# Helical minibinder recognition of Campylobacter Cas2

The target is Cas2, a CRISPR-associated endoribonuclease from Campylobacter. Its site is a largely nonpolar sheet surface bordered by charged residues, and the 87-residue binder starts with its second helix laid across it.

Target sequence: MNLIICYDIRSTKRRNKVSNLLESYGIRANYSVFELDIKESDYHLIKAQISKLIEPKSDKVLFYRICKTCLAKSESLGEGKIFNPLDTYI

Starting binder: SDDDVNSPADRRLRRRFIRHMARLFARLHPGASAEQLVAEFRAFLRENIADPSVTPPASARLYGAMLRDPDFLREVFDEVLAELAAS

Every structure and effect described here is a computed prediction, untested by experiment. The starting binder is the initial running best.

## 1. Binder positions 16 and 17

With Arg16→Asp and Phe17→Trp, predicted affinity falls. Arg16 forms a salt bridge with target Asp8, whereas aspartate, which would repel it, finds no lasting partner. In a different pose, Trp17 exchanges Phe17's contacts with target Ile4, Cys6 and Tyr64 for Asp8 and Lys60. Neither change is kept.

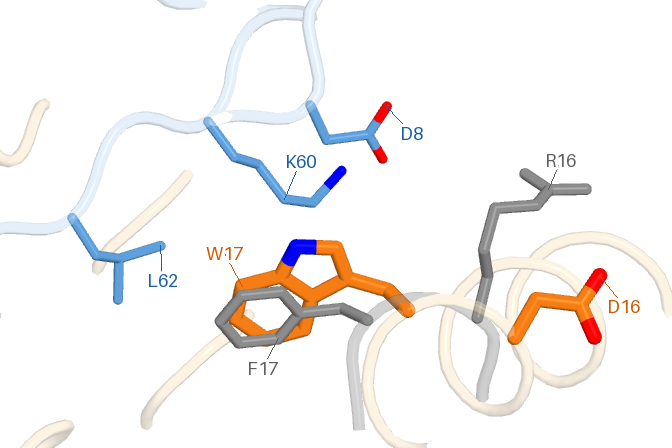
Arg16→Asp and Phe17→Trp near target Asp8, Lys60 and Leu62, with old side chains gray, new ones orange and target residues blue. These views use one predicted model apiece and draw its polar contacts as dashes; some don't hold up in repeat predictions, and the text doesn't count them.

## 2. Binder positions 13 and 41

If Leu13→Met and Phe41→Tyr are introduced, the target is expected to find the binder a looser partner. Leu13 rests against target Cys6, Tyr7, Lys60 and Leu62, while Phe41 only grazes Tyr64. Flexible methionine may fit less snugly, but the mutant has no reliable pose to confirm this.

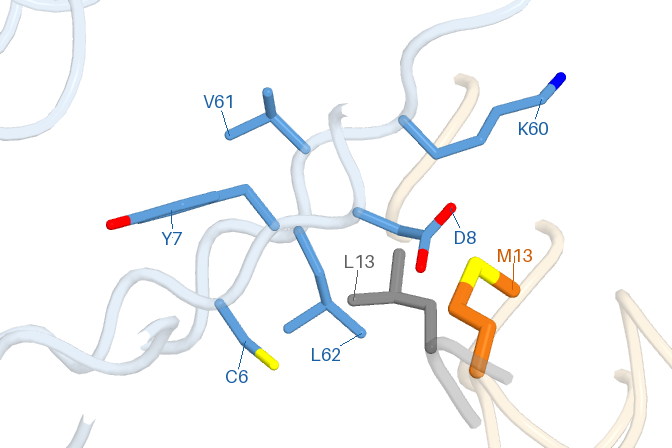
Leu13→Met overlaid on the earlier pose, beside target Cys6, Tyr7 and Leu62.

## 3. Binder positions 10, 17 and 44

Given Asp10→Glu, Phe17→Tyr and Phe44→Leu, the mutant is expected to fall far short of the running best in binding. Its placement is uncertain. Glutamate preserves the charge facing target Lys60, but tyrosine brings a hydroxyl to Phe17's nonpolar seat, and leucine removes a ring from target Cys67 and Cys70. Either could be costly.

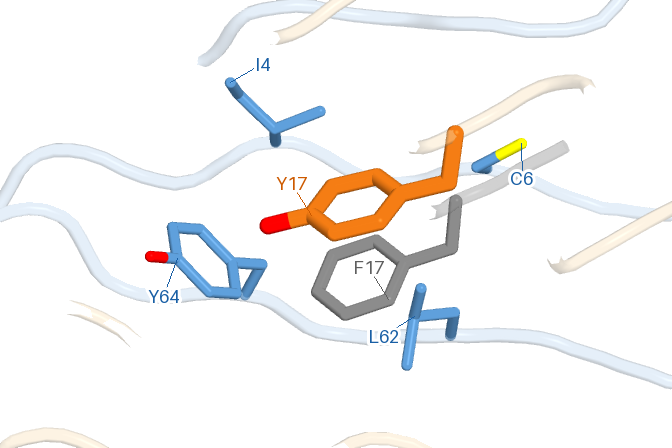
Phe17→Tyr with target Ile4, Cys6, Leu62 and Tyr64.

## 4. Binder positions 44, 53 and 59

Together, Phe44→Tyr, Ser53→Gly and Ser59→Thr seem in the model to hurt binding badly. No dependable pose emerges. Tyrosine might crowd the target cysteines, glycine might loosen a peripheral loop, and branched threonine might disturb Ser59's hydrogen bond to the target Phe63 backbone.

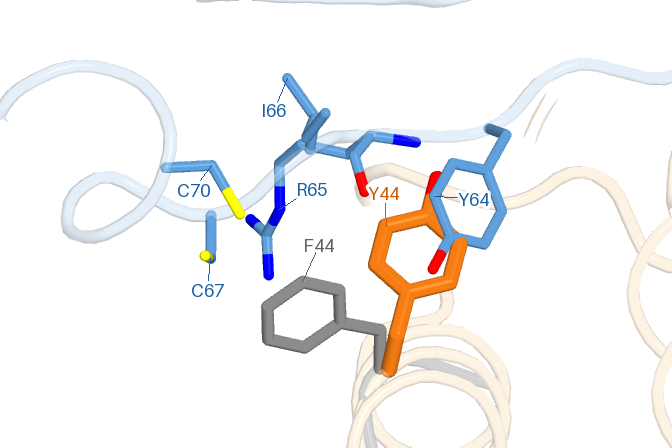
Phe44→Tyr overlaid on the earlier pose, near target Cys67 and Cys70.

## 5. Binder positions 10 and 24

Per the model, Asp10→His with Leu24→Gln probably leaves affinity about the same. His10 trades a salt bridge with target Lys60 for packing on Leu62, and Gln24 gives up target Ile82. The pose shifts and binder Phe17 gains target Ile66, perhaps compensating. The running best stands.

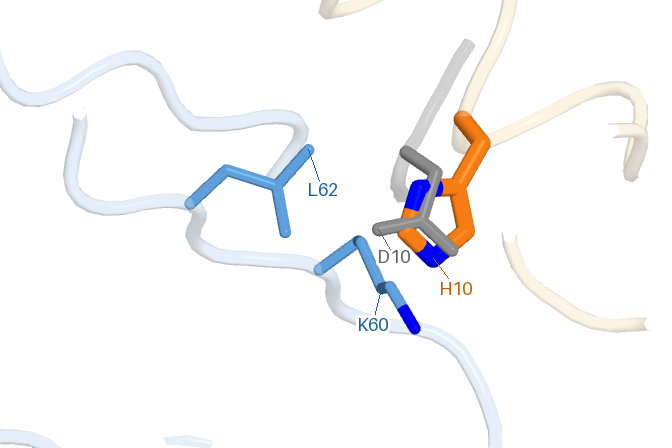
Asp10→His beside target Lys60 and Leu62.

## 6. Binder positions 59 and 63

Modeled next are Ser59→Asp and Tyr63→Ser, which appear to enhance binding greatly. In helix 4, Asp59 packs against target Tyr64 and moves its hydrogen bond from the Phe63 backbone to that of Arg65. Ser63 hydrogen-bonds to target Tyr64, where the bulky tyrosine previously packed. Removing that ring may let the binder reseat, although neither change is tested alone. This mutant becomes the running best.

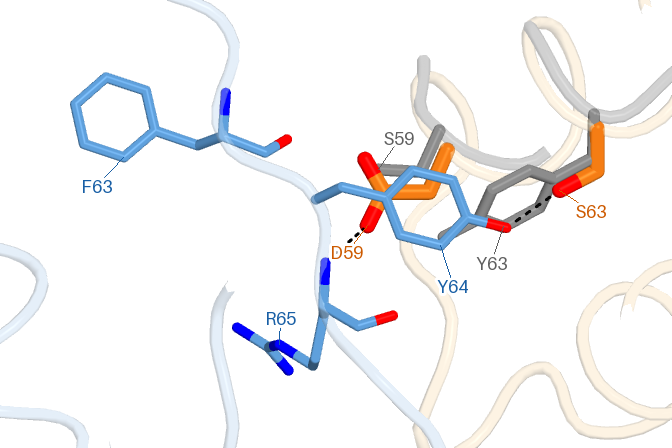
Ser59→Asp and Tyr63→Ser with target Phe63, Tyr64 and Arg65.

## 7. Binder positions 13, 20 and 62

With Leu13→Glu, His20→Pro and Leu62→Phe, computed affinity drops sharply. The pose is unresolved, but each change has a plausible cost. Glutamate puts negative charge near target Asp8, proline strains helix 2 and cannot replace His20's hydrogen bond to target Glu35, and phenylalanine adds bulk against target Leu62 and Tyr64.

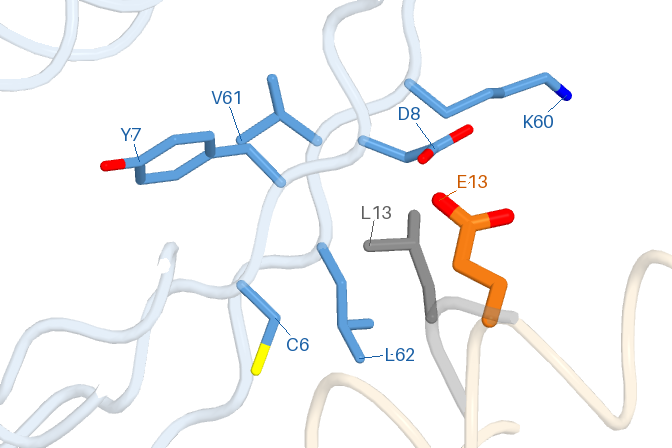
Leu13→Glu overlaid on the earlier pose, near target Cys6, Asp8 and Leu62.

## 8. Binder positions 27, 30 and 59

If Arg27→His, Pro30→Tyr and Asp59→Ser are engineered in, the target is predicted to find the binder a much looser partner. At previously marginal positions, His27 reaches target Phe83 and Tyr30 brushes Gly78, Glu79 and Lys81. However, Ser59 holds no steady contact, and binder Phe17 slips off target Leu62. The peripheral gains may come at the center's expense.

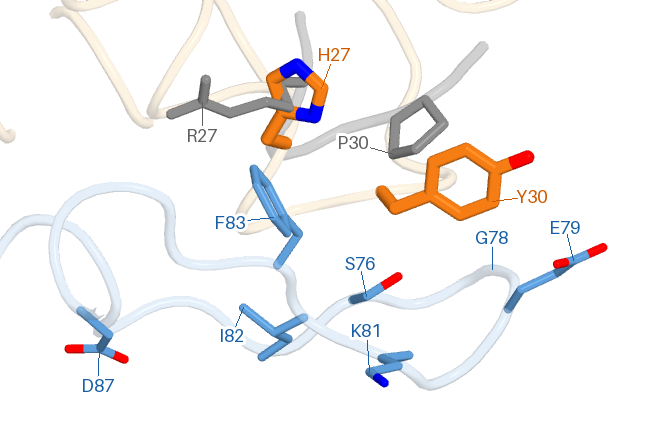
Arg27→His and Pro30→Tyr near target Gly78, Glu79, Lys81 and Phe83.

## 9. Binder positions 13 and 20

Given Leu13→Asn and His20→Phe, the mutant is expected to bind far more weakly than the running best. It cannot be placed with confidence. Polar asparagine probably suits Leu13's nonpolar surroundings poorly, and phenylalanine, though compatible with target Ile4 and Val33, cannot hydrogen-bond to Glu35.

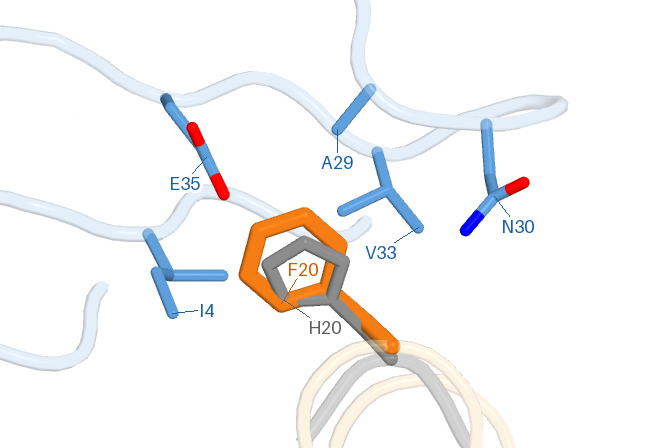
His20→Phe overlaid on the earlier pose, beside target Ile4, Val33 and Glu35.

## 10. Binder positions 10 and 36

Asp10→Gly and Gln36→Glu together seem to matter little for predicted binding. Glycine forfeits the salt bridge to target Lys60, but binder Asp4 takes it over, which may explain the tolerance. Position 36 makes no persistent contact before or after. Neither change is retained.

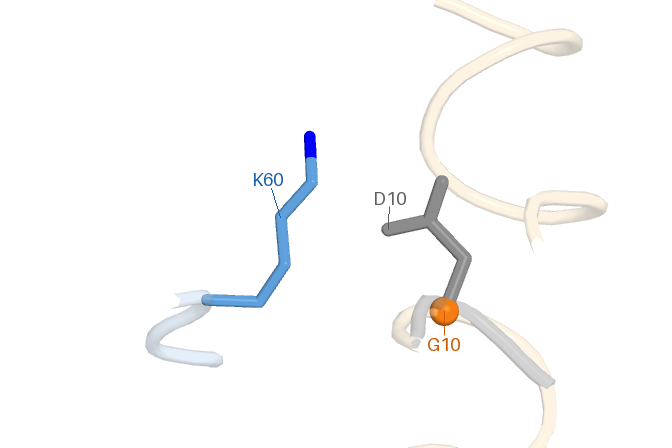
Asp10→Gly beside target Lys60.

## 11. Binder positions 10, 12 and 59

Per the model, Asp10→Ser, Arg12→Asn and Asp59→Asn probably lower affinity greatly. With no trustworthy pose, the cause is open. Since position 10 has already tolerated losing its charge, suspicion falls on the removal of Arg12's salt bridge to target Asp8, or on the amide replacing Asp59 beside target Arg65.

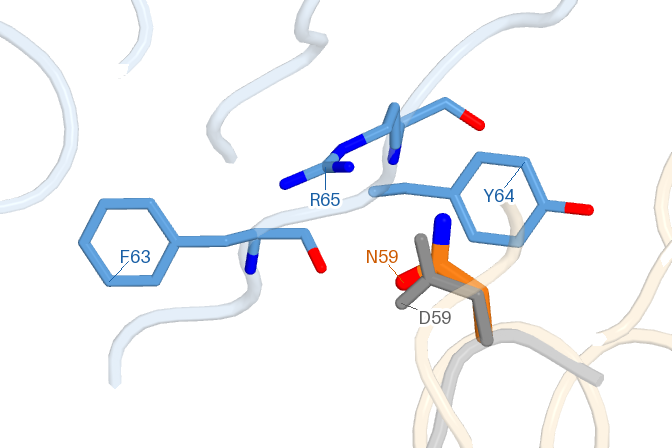
Asp59→Asn overlaid on the earlier pose, with target Phe63, Tyr64 and Arg65.

## 12. Binder positions 12 and 27

This case models Arg12→Lys and Arg27→Leu, which appear to impair binding severely. Lys12 keeps the salt bridge to target Asp8, and Leu27 loses only glancing contacts with target Lys81 and Asp87. Binder Asp59 also stops packing on target Tyr64, but these differences hardly explain so large a decline.

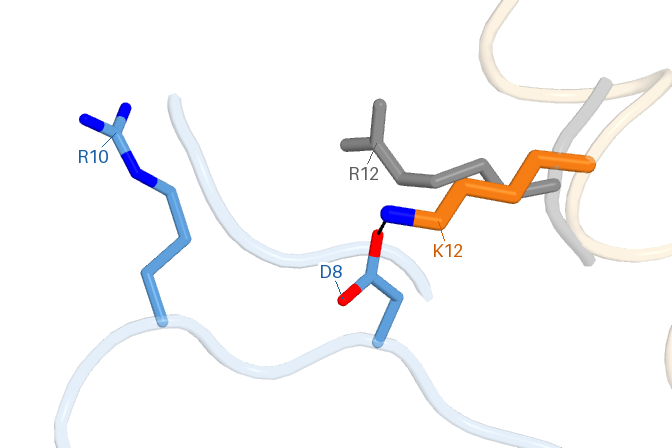
Arg12→Lys near target Asp8 and Arg10.

## 13. Binder positions 10, 13 and 29

With Asp10→Tyr, Leu13→Val and His29→Leu, modeled affinity declines. Tyr10 leans on target Lys60 without a salt bridge, and the shorter Val13 no longer reaches Lys60 or Val61. Leu29 cannot supply histidine's hydrogen bond to the target Ser74 backbone. These losses probably add up.

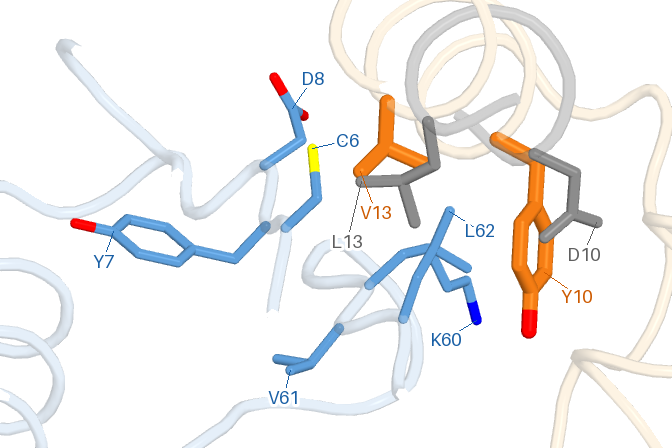
Asp10→Tyr and Leu13→Val with target Cys6, Lys60, Val61 and Leu62.

## 14. Binder positions 10, 44 and 59

If Asp10→Ser, Phe44→His and Asp59→Ser are introduced, the target is expected to find the binder a much tighter partner. His44 keeps phenylalanine's contact with target Leu71, releases Ile66 and Cys70, and gains a backbone hydrogen bond with Tyr64. Ser59 bonds to the target Phe63 backbone again, while Ser10 merely skims Lys60.

As the pose shifts, binder Glu40 hydrogen-bonds to target Ser74 and binder His29 meets target Leu77. Both serine changes also occur in poorer mutants, so histidine may drive this reseating, though it is never tested alone. All three changes enter the running best.

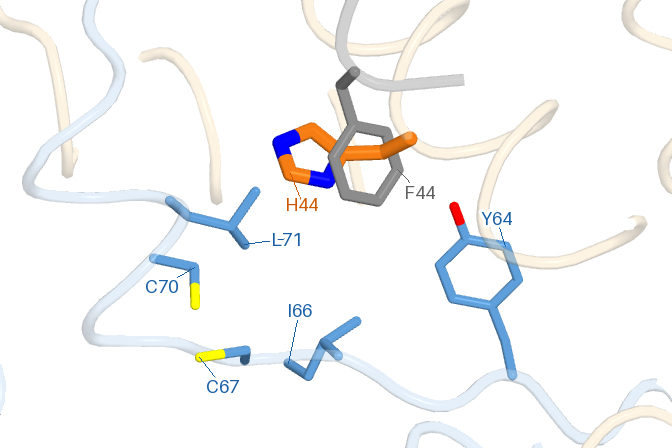
Phe44→His with target Tyr64, Ile66, Cys70 and Leu71.

## 15. Binder positions 17, 28 and 56

Given Phe17→Ile, Leu28→Gln and Pro56→Asp, the mutant is expected to trail the running best in binding by a wide margin. Ile17 loses target Ile4, Gln28 leaves target Leu71 to hydrogen-bond with the Cys70 backbone, and Asp56 scarcely reaches target Phe63, where proline packs. The new polar bond apparently cannot repay the lost nonpolar packing.

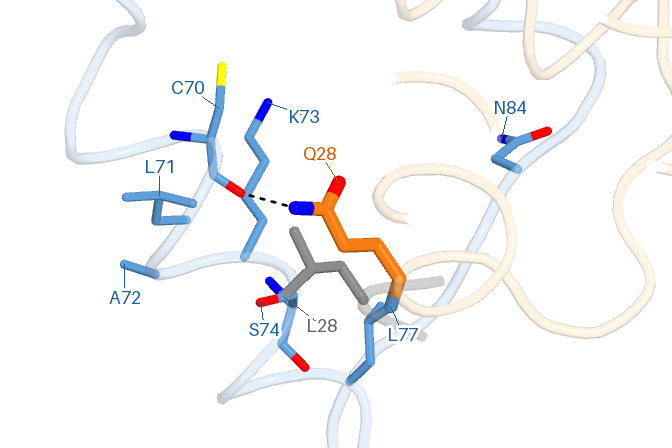
Leu28→Gln near target Cys70 and Leu71.

## 16. Binder positions 4, 12 and 13

In the prediction, Asp4→Gly, Arg12→Tyr and Leu13→Tyr seem to hurt binding substantially. Salt bridges to target Lys60 and Asp8 disappear with the first two changes, and Tyr13 loses target Tyr7, Val61 and Leu62. Binder Arg16 also leaves target Asp8, suggesting that this end of helix 2 is dislodged. The running best is unchanged.

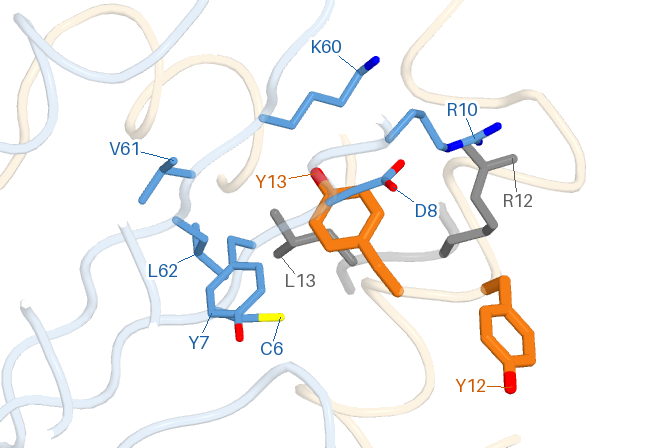
Arg12→Tyr and Leu13→Tyr near target Cys6, Asp8 and Lys60.

## The final design

The best design overall is mutant 14, predicted to bind far better than the start through a confidently modeled interface. It carries Asp10→Ser, Phe44→His and Tyr63→Ser, with position 59 back at serine.

Final binder: SDDDVNSPASRRLRRRFIRHMARLFARLHPGASAEQLVAEFRAHLRENIADPSVTPPASARLSGAMLRDPDFLREVFDEVLAELAAS

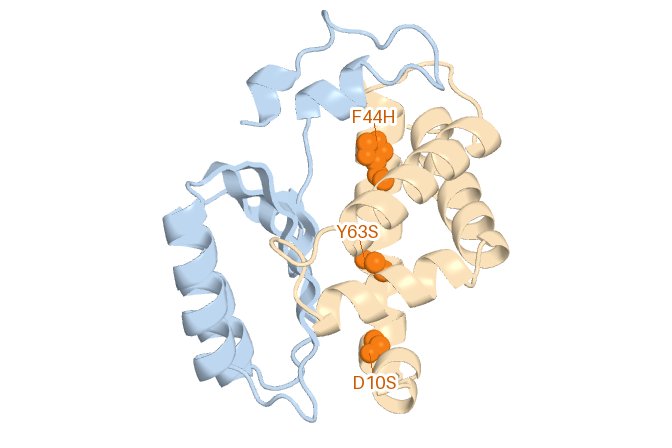
The final complex, with the target pale blue, the binder pale orange and side chains differing from the start as orange spheres.

## What Cas2 wants from a binder

The predictions favor a nonpolar center, with binder Leu13 and Phe17 covering the target sheet around Ile4, Cys6 and Leu62. Polar partners flank it: binder Arg12 and Arg16 for target Asp8, His20 for target Glu35, and an acid such as Asp4 for target Lys60. Position 10 tolerates varied side chains.

Further along, they favor nonpolar binder Phe25 and Leu28 against target Leu71, Pro56 against target Phe63, and Glu40 bonding to target Ser74 and Ser76. Binder His44, Asn48 and Ser59 hydrogen-bond along the target's Phe63–Arg65 strand, with a small serine at binder position 63.

Every mutant that replaces binder Arg12, Leu13, Arg16, Phe17 or His20 is predicted to bind worse. Because changes always come in groups, individual blame is uncertain, but the predictions argue against resizing the nonpolar anchors, making them polar, or removing the partners of target Asp8 and Glu35.